# Mutations in a minibinder against a Rhodoferax ferrireducens antitoxin domain

Target, the antitoxin Xre/MbcA/ParS-like toxin-binding domain-containing protein: MNSPKGTASPHDAAFDTLLAIAHQMLQDNADAQAMDFDVVTWLTTWIEQPLPALGGVTPASLMVTQAGVELVSDVLKSMASGAYR

Starting binder, 88 residues: QNKKKKKKKKKLKLLILIIKMKYWLYIDRKIEELKKKTKDKKKVKKEVKKEIKEILKKDPKISEEDYDIVFEEMSEFIDKMVDHLFDQ

Folding the sequences together gives this model.
């Protein structure tokens, strides 16, 4: 169920974008649930951590612009592919 | 037989991805800490792998049978992270 109109904050929409990416990375299989990996909790925590790879800013601080969301998305995707941009 | 190997490989790839996500922040922070002390990428790679090796031994999601391949894949991941962060 989507939120009522006008209730999604920029962080909520950006978070949902990142969560979709994480789910897609994990969706090559049915077994993520069997490993008890809580991707929502992981992502919630990860976006609030200062990342040395980003010069010490948090992903959350970048998630207010489209360019920032794309940068954070690239870091997240690199965990699966090993490819950096 | 080949179907069993493909299913086992697919489950192992998922495990490895989860381990990468779980320990990504630790690895990132350790690399950046060591970058302040040395410009020797090989030394940084070795030290980070040493620490990850000990962490993986304690992770209950990694069976003894999978340990060597998980560590090998994590070692490759660490190599790529170090190369990337040093080449920025």
């Amino acid at each position: 169920m989507n939120s009522p109109k006008g209730t999604a904050s920029p962080h909520d929409a950006a978070f949902d974008t990142l969560l979709a990416i994480a789910h897609q990375m994990l969706q090559d299989n049915a077994d993520a649930q069997a490993m008890d990996f809580d991707v929502v909790t992981w992502l919630t925590t990860w976006i609030e951590q200062p990342l040395p790879a980003l010069g010490g800013v948090t992903p959350a601080s970048l998630m207010v612009t489209q360019a920032g969301v794309e940068l954070v998305s690239d870091v997240l995707k690199s965990m699966a592919s090993g490819a950096y941009r | 037989q080949n179907k069993k190997k493909k299913k086992k490989k697919k489950k192992l790839k998922l495990l490895i991805l989860i381990i990468k996500m779980k320990y990504w922040l630790y690895i990132d922070r350790k690399i950046e800490e060591l970058k302040k002390k040395t410009k020797d990428k090989k030394k940084v790679k070795k030290e980070v792998k040493k620490e990850i090796k000990e962490i993986l031994k304690k992770d209950p999601k990694i069976s003894e049978e999978d340990y060597d391949i998980v560590f090998e894949e994590m070692s490759e991941f660490i190599d790529k992270m170090v190369d990337h962060l040093f080449d920025q």

The site combines helical target residues, including M25, L26, W42, W46, V75 and M79, with loops containing F37, Q49 to G55, and Y84. The binder lays helix 1 across this largely nonpolar surface, and helix 3 contacts target A53, M79, G82 and Y84. All structures and effects described here are computed, and none has been confirmed by experiment.

Each round mutates the reference, meaning the best design so far. Mutations always refer to the binder.

## 1. K46R

K46R is predicted to leave binding about the same and is not retained. Neither side chain at this helix 2 position makes steady contact with the target, and the positive charge is conserved.

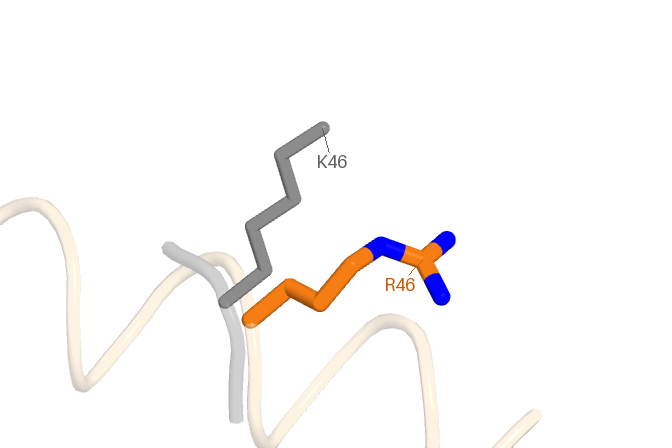
K46R, with no target residue close enough to draw; close-ups show old side chains in gray, new ones in orange and target residues in blue. The close-ups each come from a single predicted structure, whose polar contacts are dashed; the text goes by what most predictions agree on, which may be fewer bonds.

## 2. L14F + D28T

The L14F + D28T variant is predicted to bind much worse. In the reference, L14 sits among target L26, N29, D31, A32 and M35, while binder D28, farther along helix 1, hydrogen-bonds to the backbone of target A53. The variant cannot be placed reliably, so crowding by the ring and loss of that bond both remain possible causes.

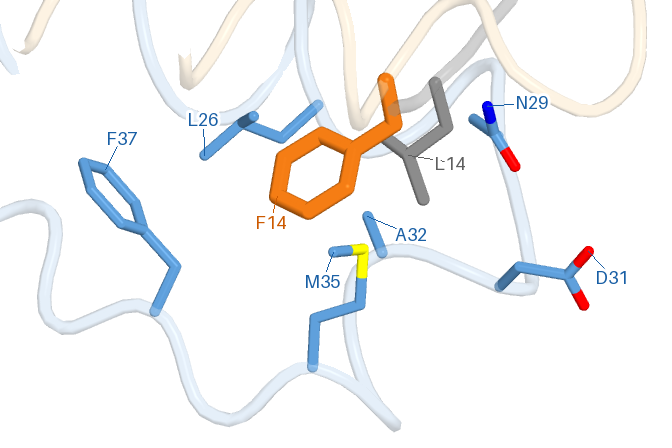
L14F beside target L26, N29, D31, A32, M35 and F37.

## 3. D28L

D28L alone makes predicted binding much worse. Leucine still rests against target P52, but its side chain cannot accept a hydrogen bond, and contact with target A53 disappears. Binder L14 and W24 also lose some of their partners, suggesting that the aspartate helps position the whole helix.

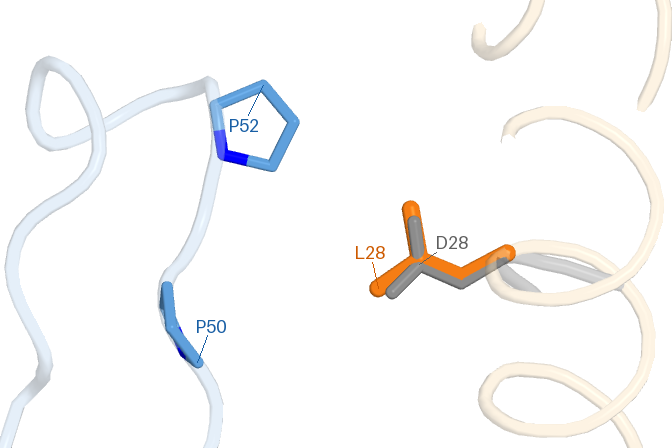
D28L near target P50 and P52, with the old binder superposed on the new pose.

## 4. F77H + H84F

With F77H + H84F, both in helix 3, the binder is expected to bind much worse. The more polar H77 loses the contact that phenylalanine makes with target M79, while F84 keeps target Y84 and adds P52. The binder shifts, breaking the bond from its D28 to target A53. Neither mutation can be singled out.

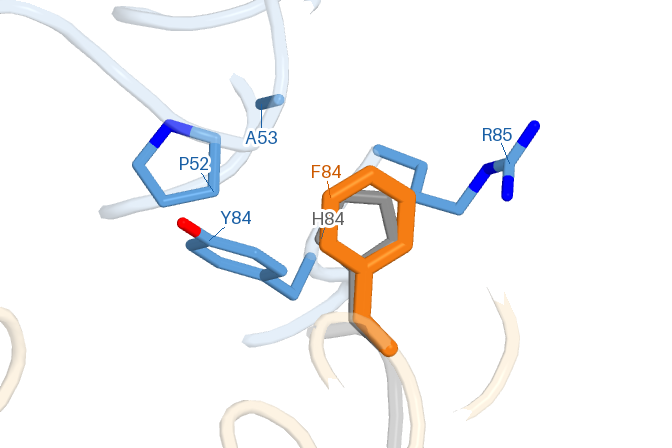
H84F near target P52, A53, Y84 and R85, with the old binder superposed on the new pose.

## 5. L17M + K22R

Predicted binding is worse for L17M + K22R. In helix 1, L17 bridges target M25, L26 and A80, whereas methionine keeps only A80. Position 22 grazes target W42 with either side chain. Binder D28 again loses target A53. Poorer packing at 17 is a plausible cause, although the pair does not isolate it.

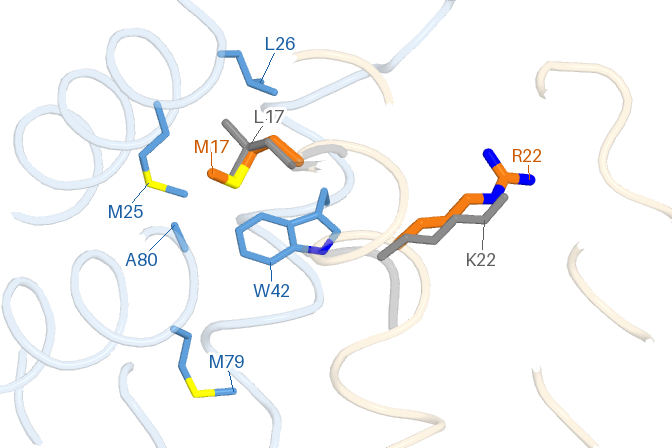
L17M + K22R with target M25, L26, W42, M79 and A80.

## 6. D28E

D28E is predicted to bind much worse. Glutamate preserves the charge and the contact with target P52, yet loses both the packing and the hydrogen bond to target A53. Taken with D28L, this suggests that the loop requires an acceptor at the shorter reach of aspartate.

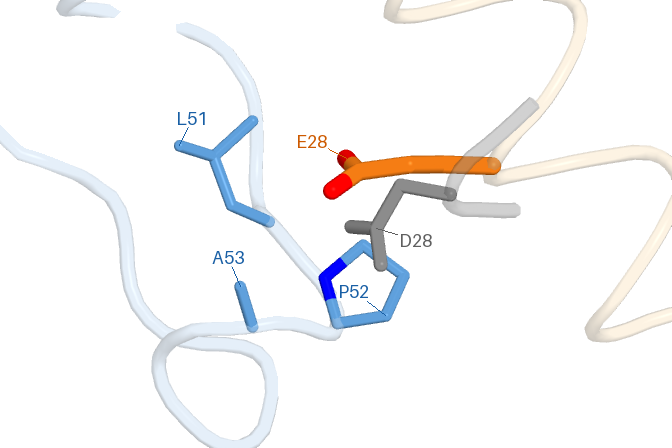
D28E against target L51, P52 and A53.

## 7. K10N + M21L

K10N + M21L gives much worse predicted binding. K10 only brushes target N29, but M21 lies among target F37, W42 and M79, with its backbone hydrogen-bonded to W42. Branched leucine may fit there less well than flexible methionine, though the modelled complex is too uncertain to show this.

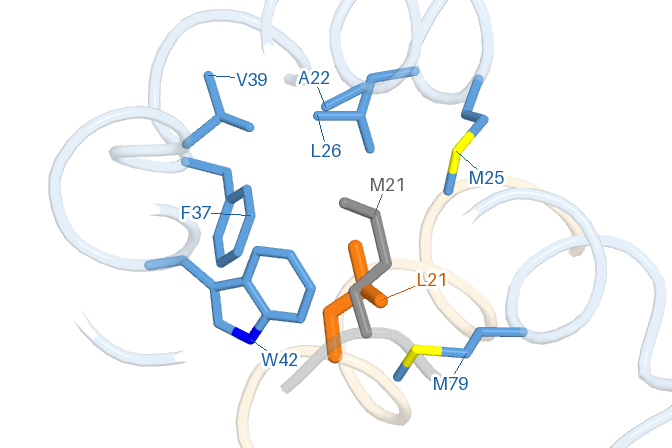
M21L among target M25, L26, F37, V39, W42 and M79.

## 8. L15F

The single mutation L15F is expected to bind much worse. Both leucine and phenylalanine at this helix 1 position touch target M35, and the contacts do not explain the loss.

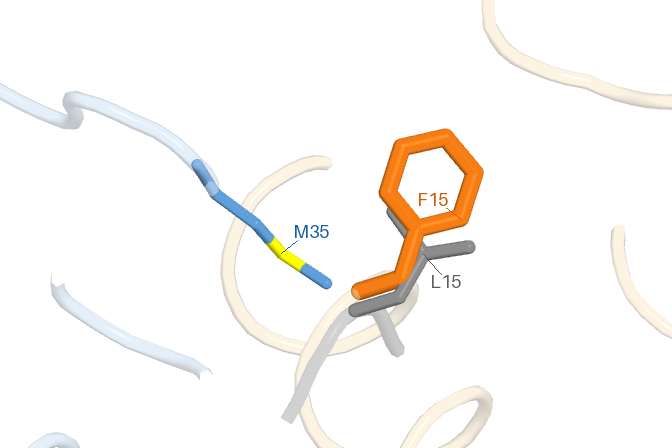
L15F next to target M35.

## 9. I18W + K22F

For I18W + K22F, binding is predicted to be much worse. I18 lies against target M35 and F37, and K22 at the edge of target W42. Aromatic rings on successive turns of helix 1 may be too bulky, but no dependable binding geometry emerges to test that idea.

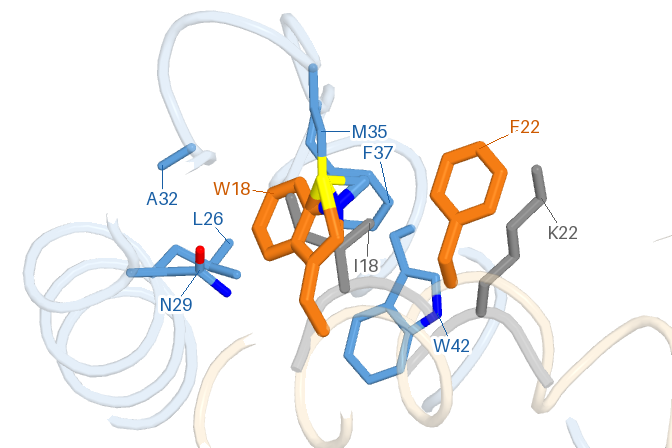
I18W + K22F with target L26, M35, F37 and W42.

## 10. M21F

M21F makes the design bind much worse in the prediction, and its placement becomes uncertain. Phenylalanine is hydrophobic like methionine, but wider and more rigid. The space among target F37, W42 and M79 probably favors a slender chain, which would also fit the result involving M21L.

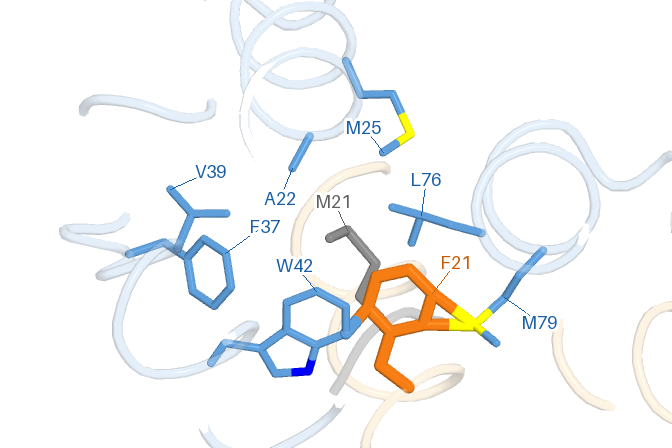
M21F among target M25, F37, V39, W42, L76 and M79.

## 11. L17Y + F77Y

The combination L17Y + F77Y is predicted to bind much worse. Both original residues meet nonpolar target side chains: L17 at M25, L26 and A80, and F77 at M79. Added bulk or buried hydroxyl groups could be responsible, but the variant has no trustworthy pose.

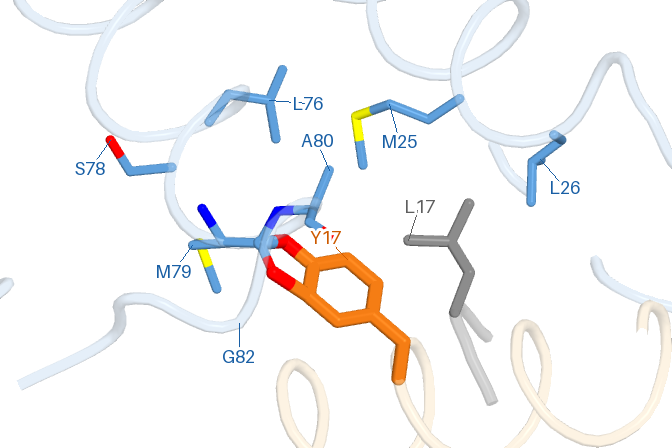
L17Y near target M25, L26, M79 and A80.

## 12. L14M

L14M worsens predicted binding. Methionine keeps target L26, N29, A32 and M35 but loses D31. The branched shape of leucine may fill this hollow better.

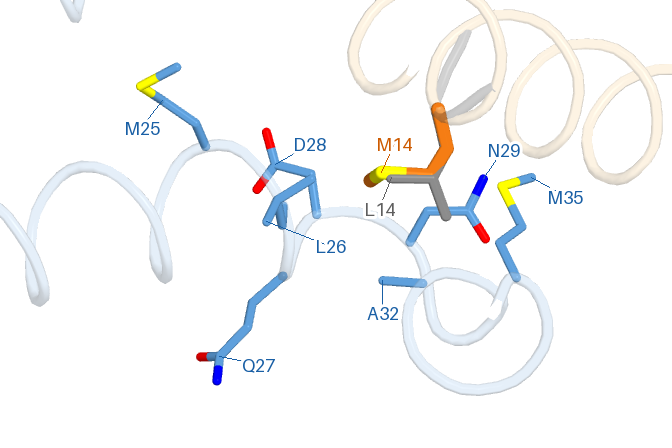
L14M among target L26, N29, A32 and M35.

## 13. K10S

Predicted binding is essentially unchanged by K10S, and the starting design remains the reference. Serine gives up a marginal contact with target N29. This tolerance points toward M21L as the likelier cause in round 7, although asparagine at 10 is not tested alone.

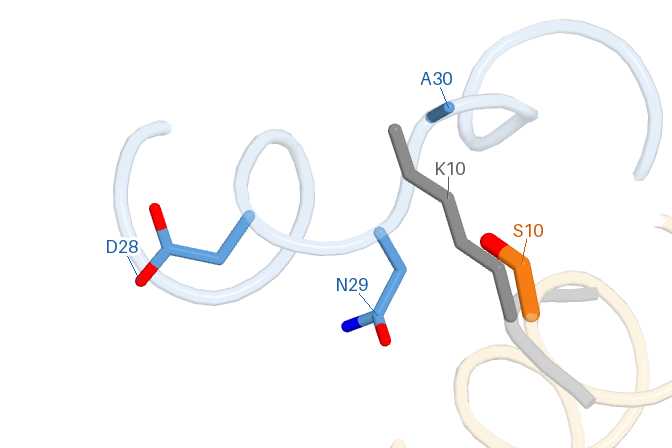
K10S near target D28, N29 and A30.

## 14. W24F

W24F is predicted to bind better and becomes the reference. The smaller ring keeps target A53, V75 and M79, while W46 and L51 drop out of contact in this model. Nearby, binder L17 and K20 gain packing on target M79, and K20 hydrogen-bonds to its backbone. Removing bulk may let helix 1 settle closer to that residue.

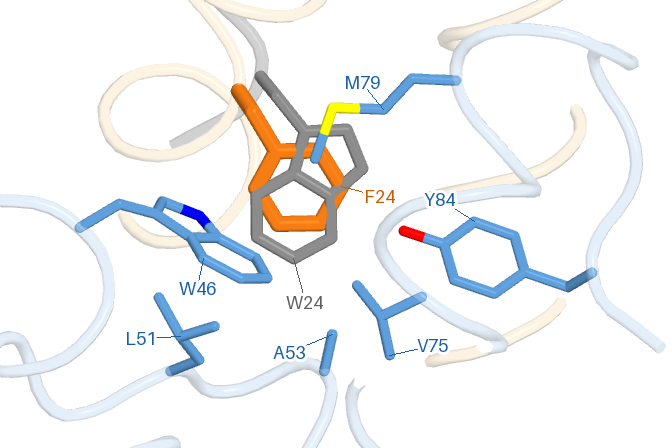
W24F among target W46, L51, A53, V75, M79 and Y84.

## 15. K13R + E32D

Adding K13R + E32D yields better predicted binding, and both are carried forward with W24F. K13 has no steady partner, whereas arginine hydrogen-bonds to the backbone of target M25 and lies against target Y84 and R85. Its long side chain and flat guanidinium group suit both roles. D32 touches target P52 as E32 does, and binder E73 gains contact with target Y84. The contacts point to arginine, but its contribution is not isolated.

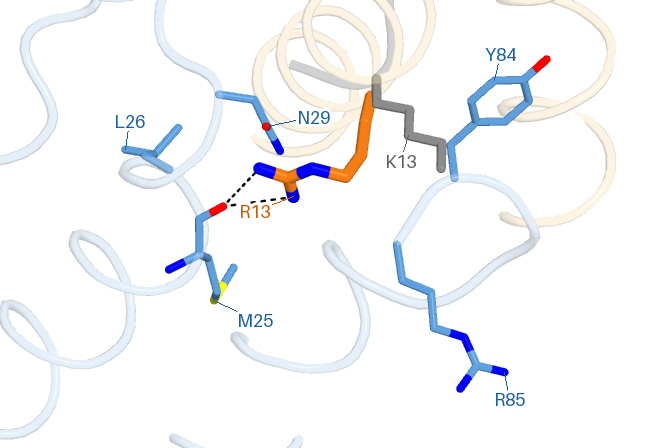
K13R with target M25, L26, N29, Y84 and R85.

## 16. L85S

L85S is expected to bind about as well as the reference and is not adopted. Serine loses the contacts that this helix 3 leucine makes with target P52 and A53, while binder R29 picks up P52. The leucine's packing appears dispensable, or compensated.

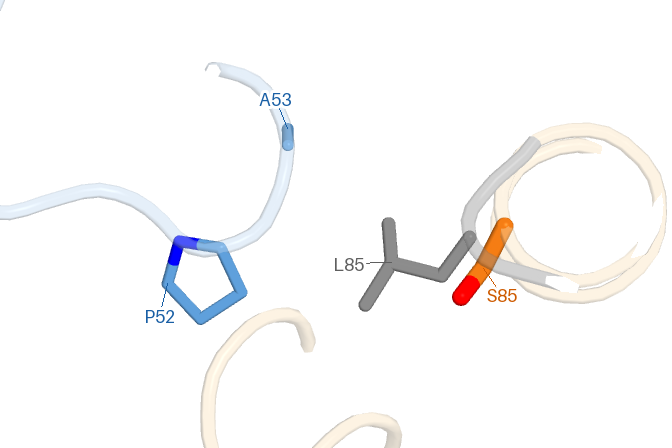
L85S beside target P52 and A53.

## 17. L17F + M21Y

Binding is predicted to be much worse with L17F + M21Y. In the reference, both positions meet target M79, with L17 also on M25, L26 and A80, and M21 on F37 and W42. The variant finds no convincing placement, consistent with the earlier designs carrying rings at either position.

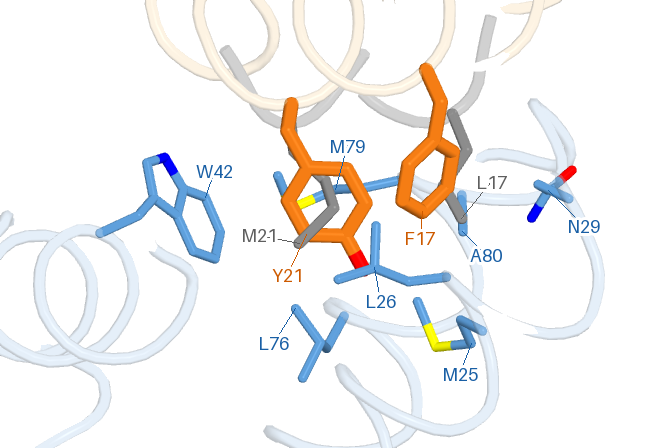
L17F + M21Y among target M25, L26, W42, L76, M79 and A80.

## 18. K9L + F77G

K9L + F77G is predicted to bind worse. Leucine loses the contact K9 makes with target Y84, and glycine removes the ring from target M79 and may destabilize helix 3. The bond from binder R13 to target M25 also disappears, as does the packing of binder K20 on M79. Either mutation could contribute.

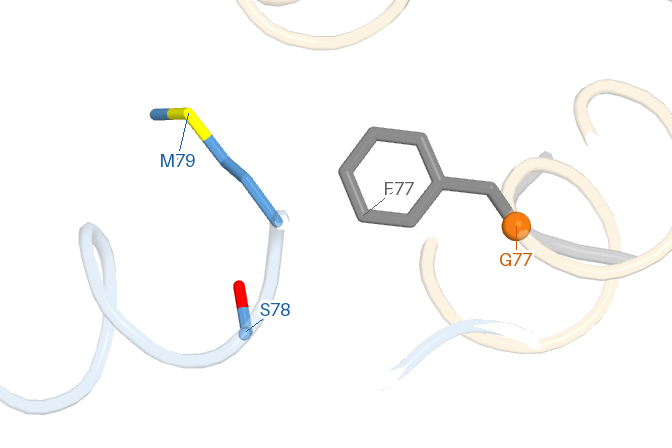
F77G near target S78 and M79.

## Resulting design and target preferences

The best design carries K13R + W24F + E32D and is predicted to bind much better than the start, with a confidently modelled interface.

Final sequence: QNKKKKKKKKKLRLLILIIKMKYFLYIDRKIDELKKKTKDKKKVKKEVKKEIKEILKKDPKISEEDYDIVFEEMSEFIDKMVDHLFDQ

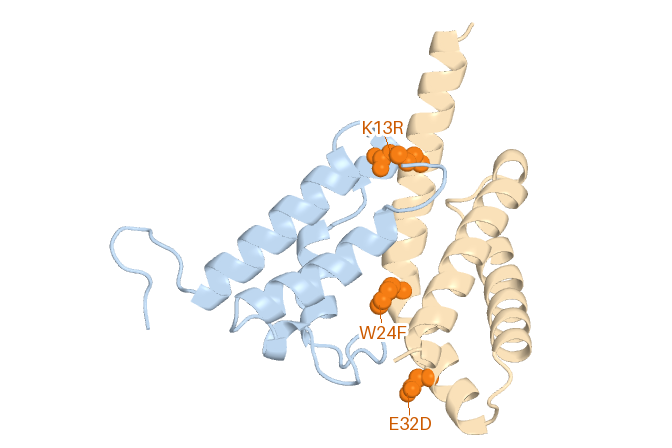
The final complex, with the target in pale blue, the binder in pale orange and side chains that differ from the start as orange spheres.

The predictions favor a helix 1 with closely fitted aliphatic side chains: leucine at 14 and 17 against target L26, isoleucine at 18 against F37, and methionine at 21 among F37, W42 and M79. At 24 they prefer phenylalanine to tryptophan. In the final model that ring meets target V75 and M79 and also W46 and L51, so the loss of those contacts in round 14 is not a fixed feature.

Around this core, the predictions favor aspartate at 28 for the backbone of target A53 and, in combination with D32, arginine at 13 for the backbone of target M25. Binder K20 bonds to the backbones of target M79 and S81. F77 on target M79 seems worth keeping, although it is only ever mutated in pairs. Positions 10, 46 and 85 tolerate the single substitutions tried.

The changes to avoid are lengthening D28 or making it nonpolar, replacing L14 with methionine, and placing phenylalanine at 15 or 21. Designs with aromatic residues at 14, 17 or 18 are also predicted to bind much worse, though each carries a second mutation.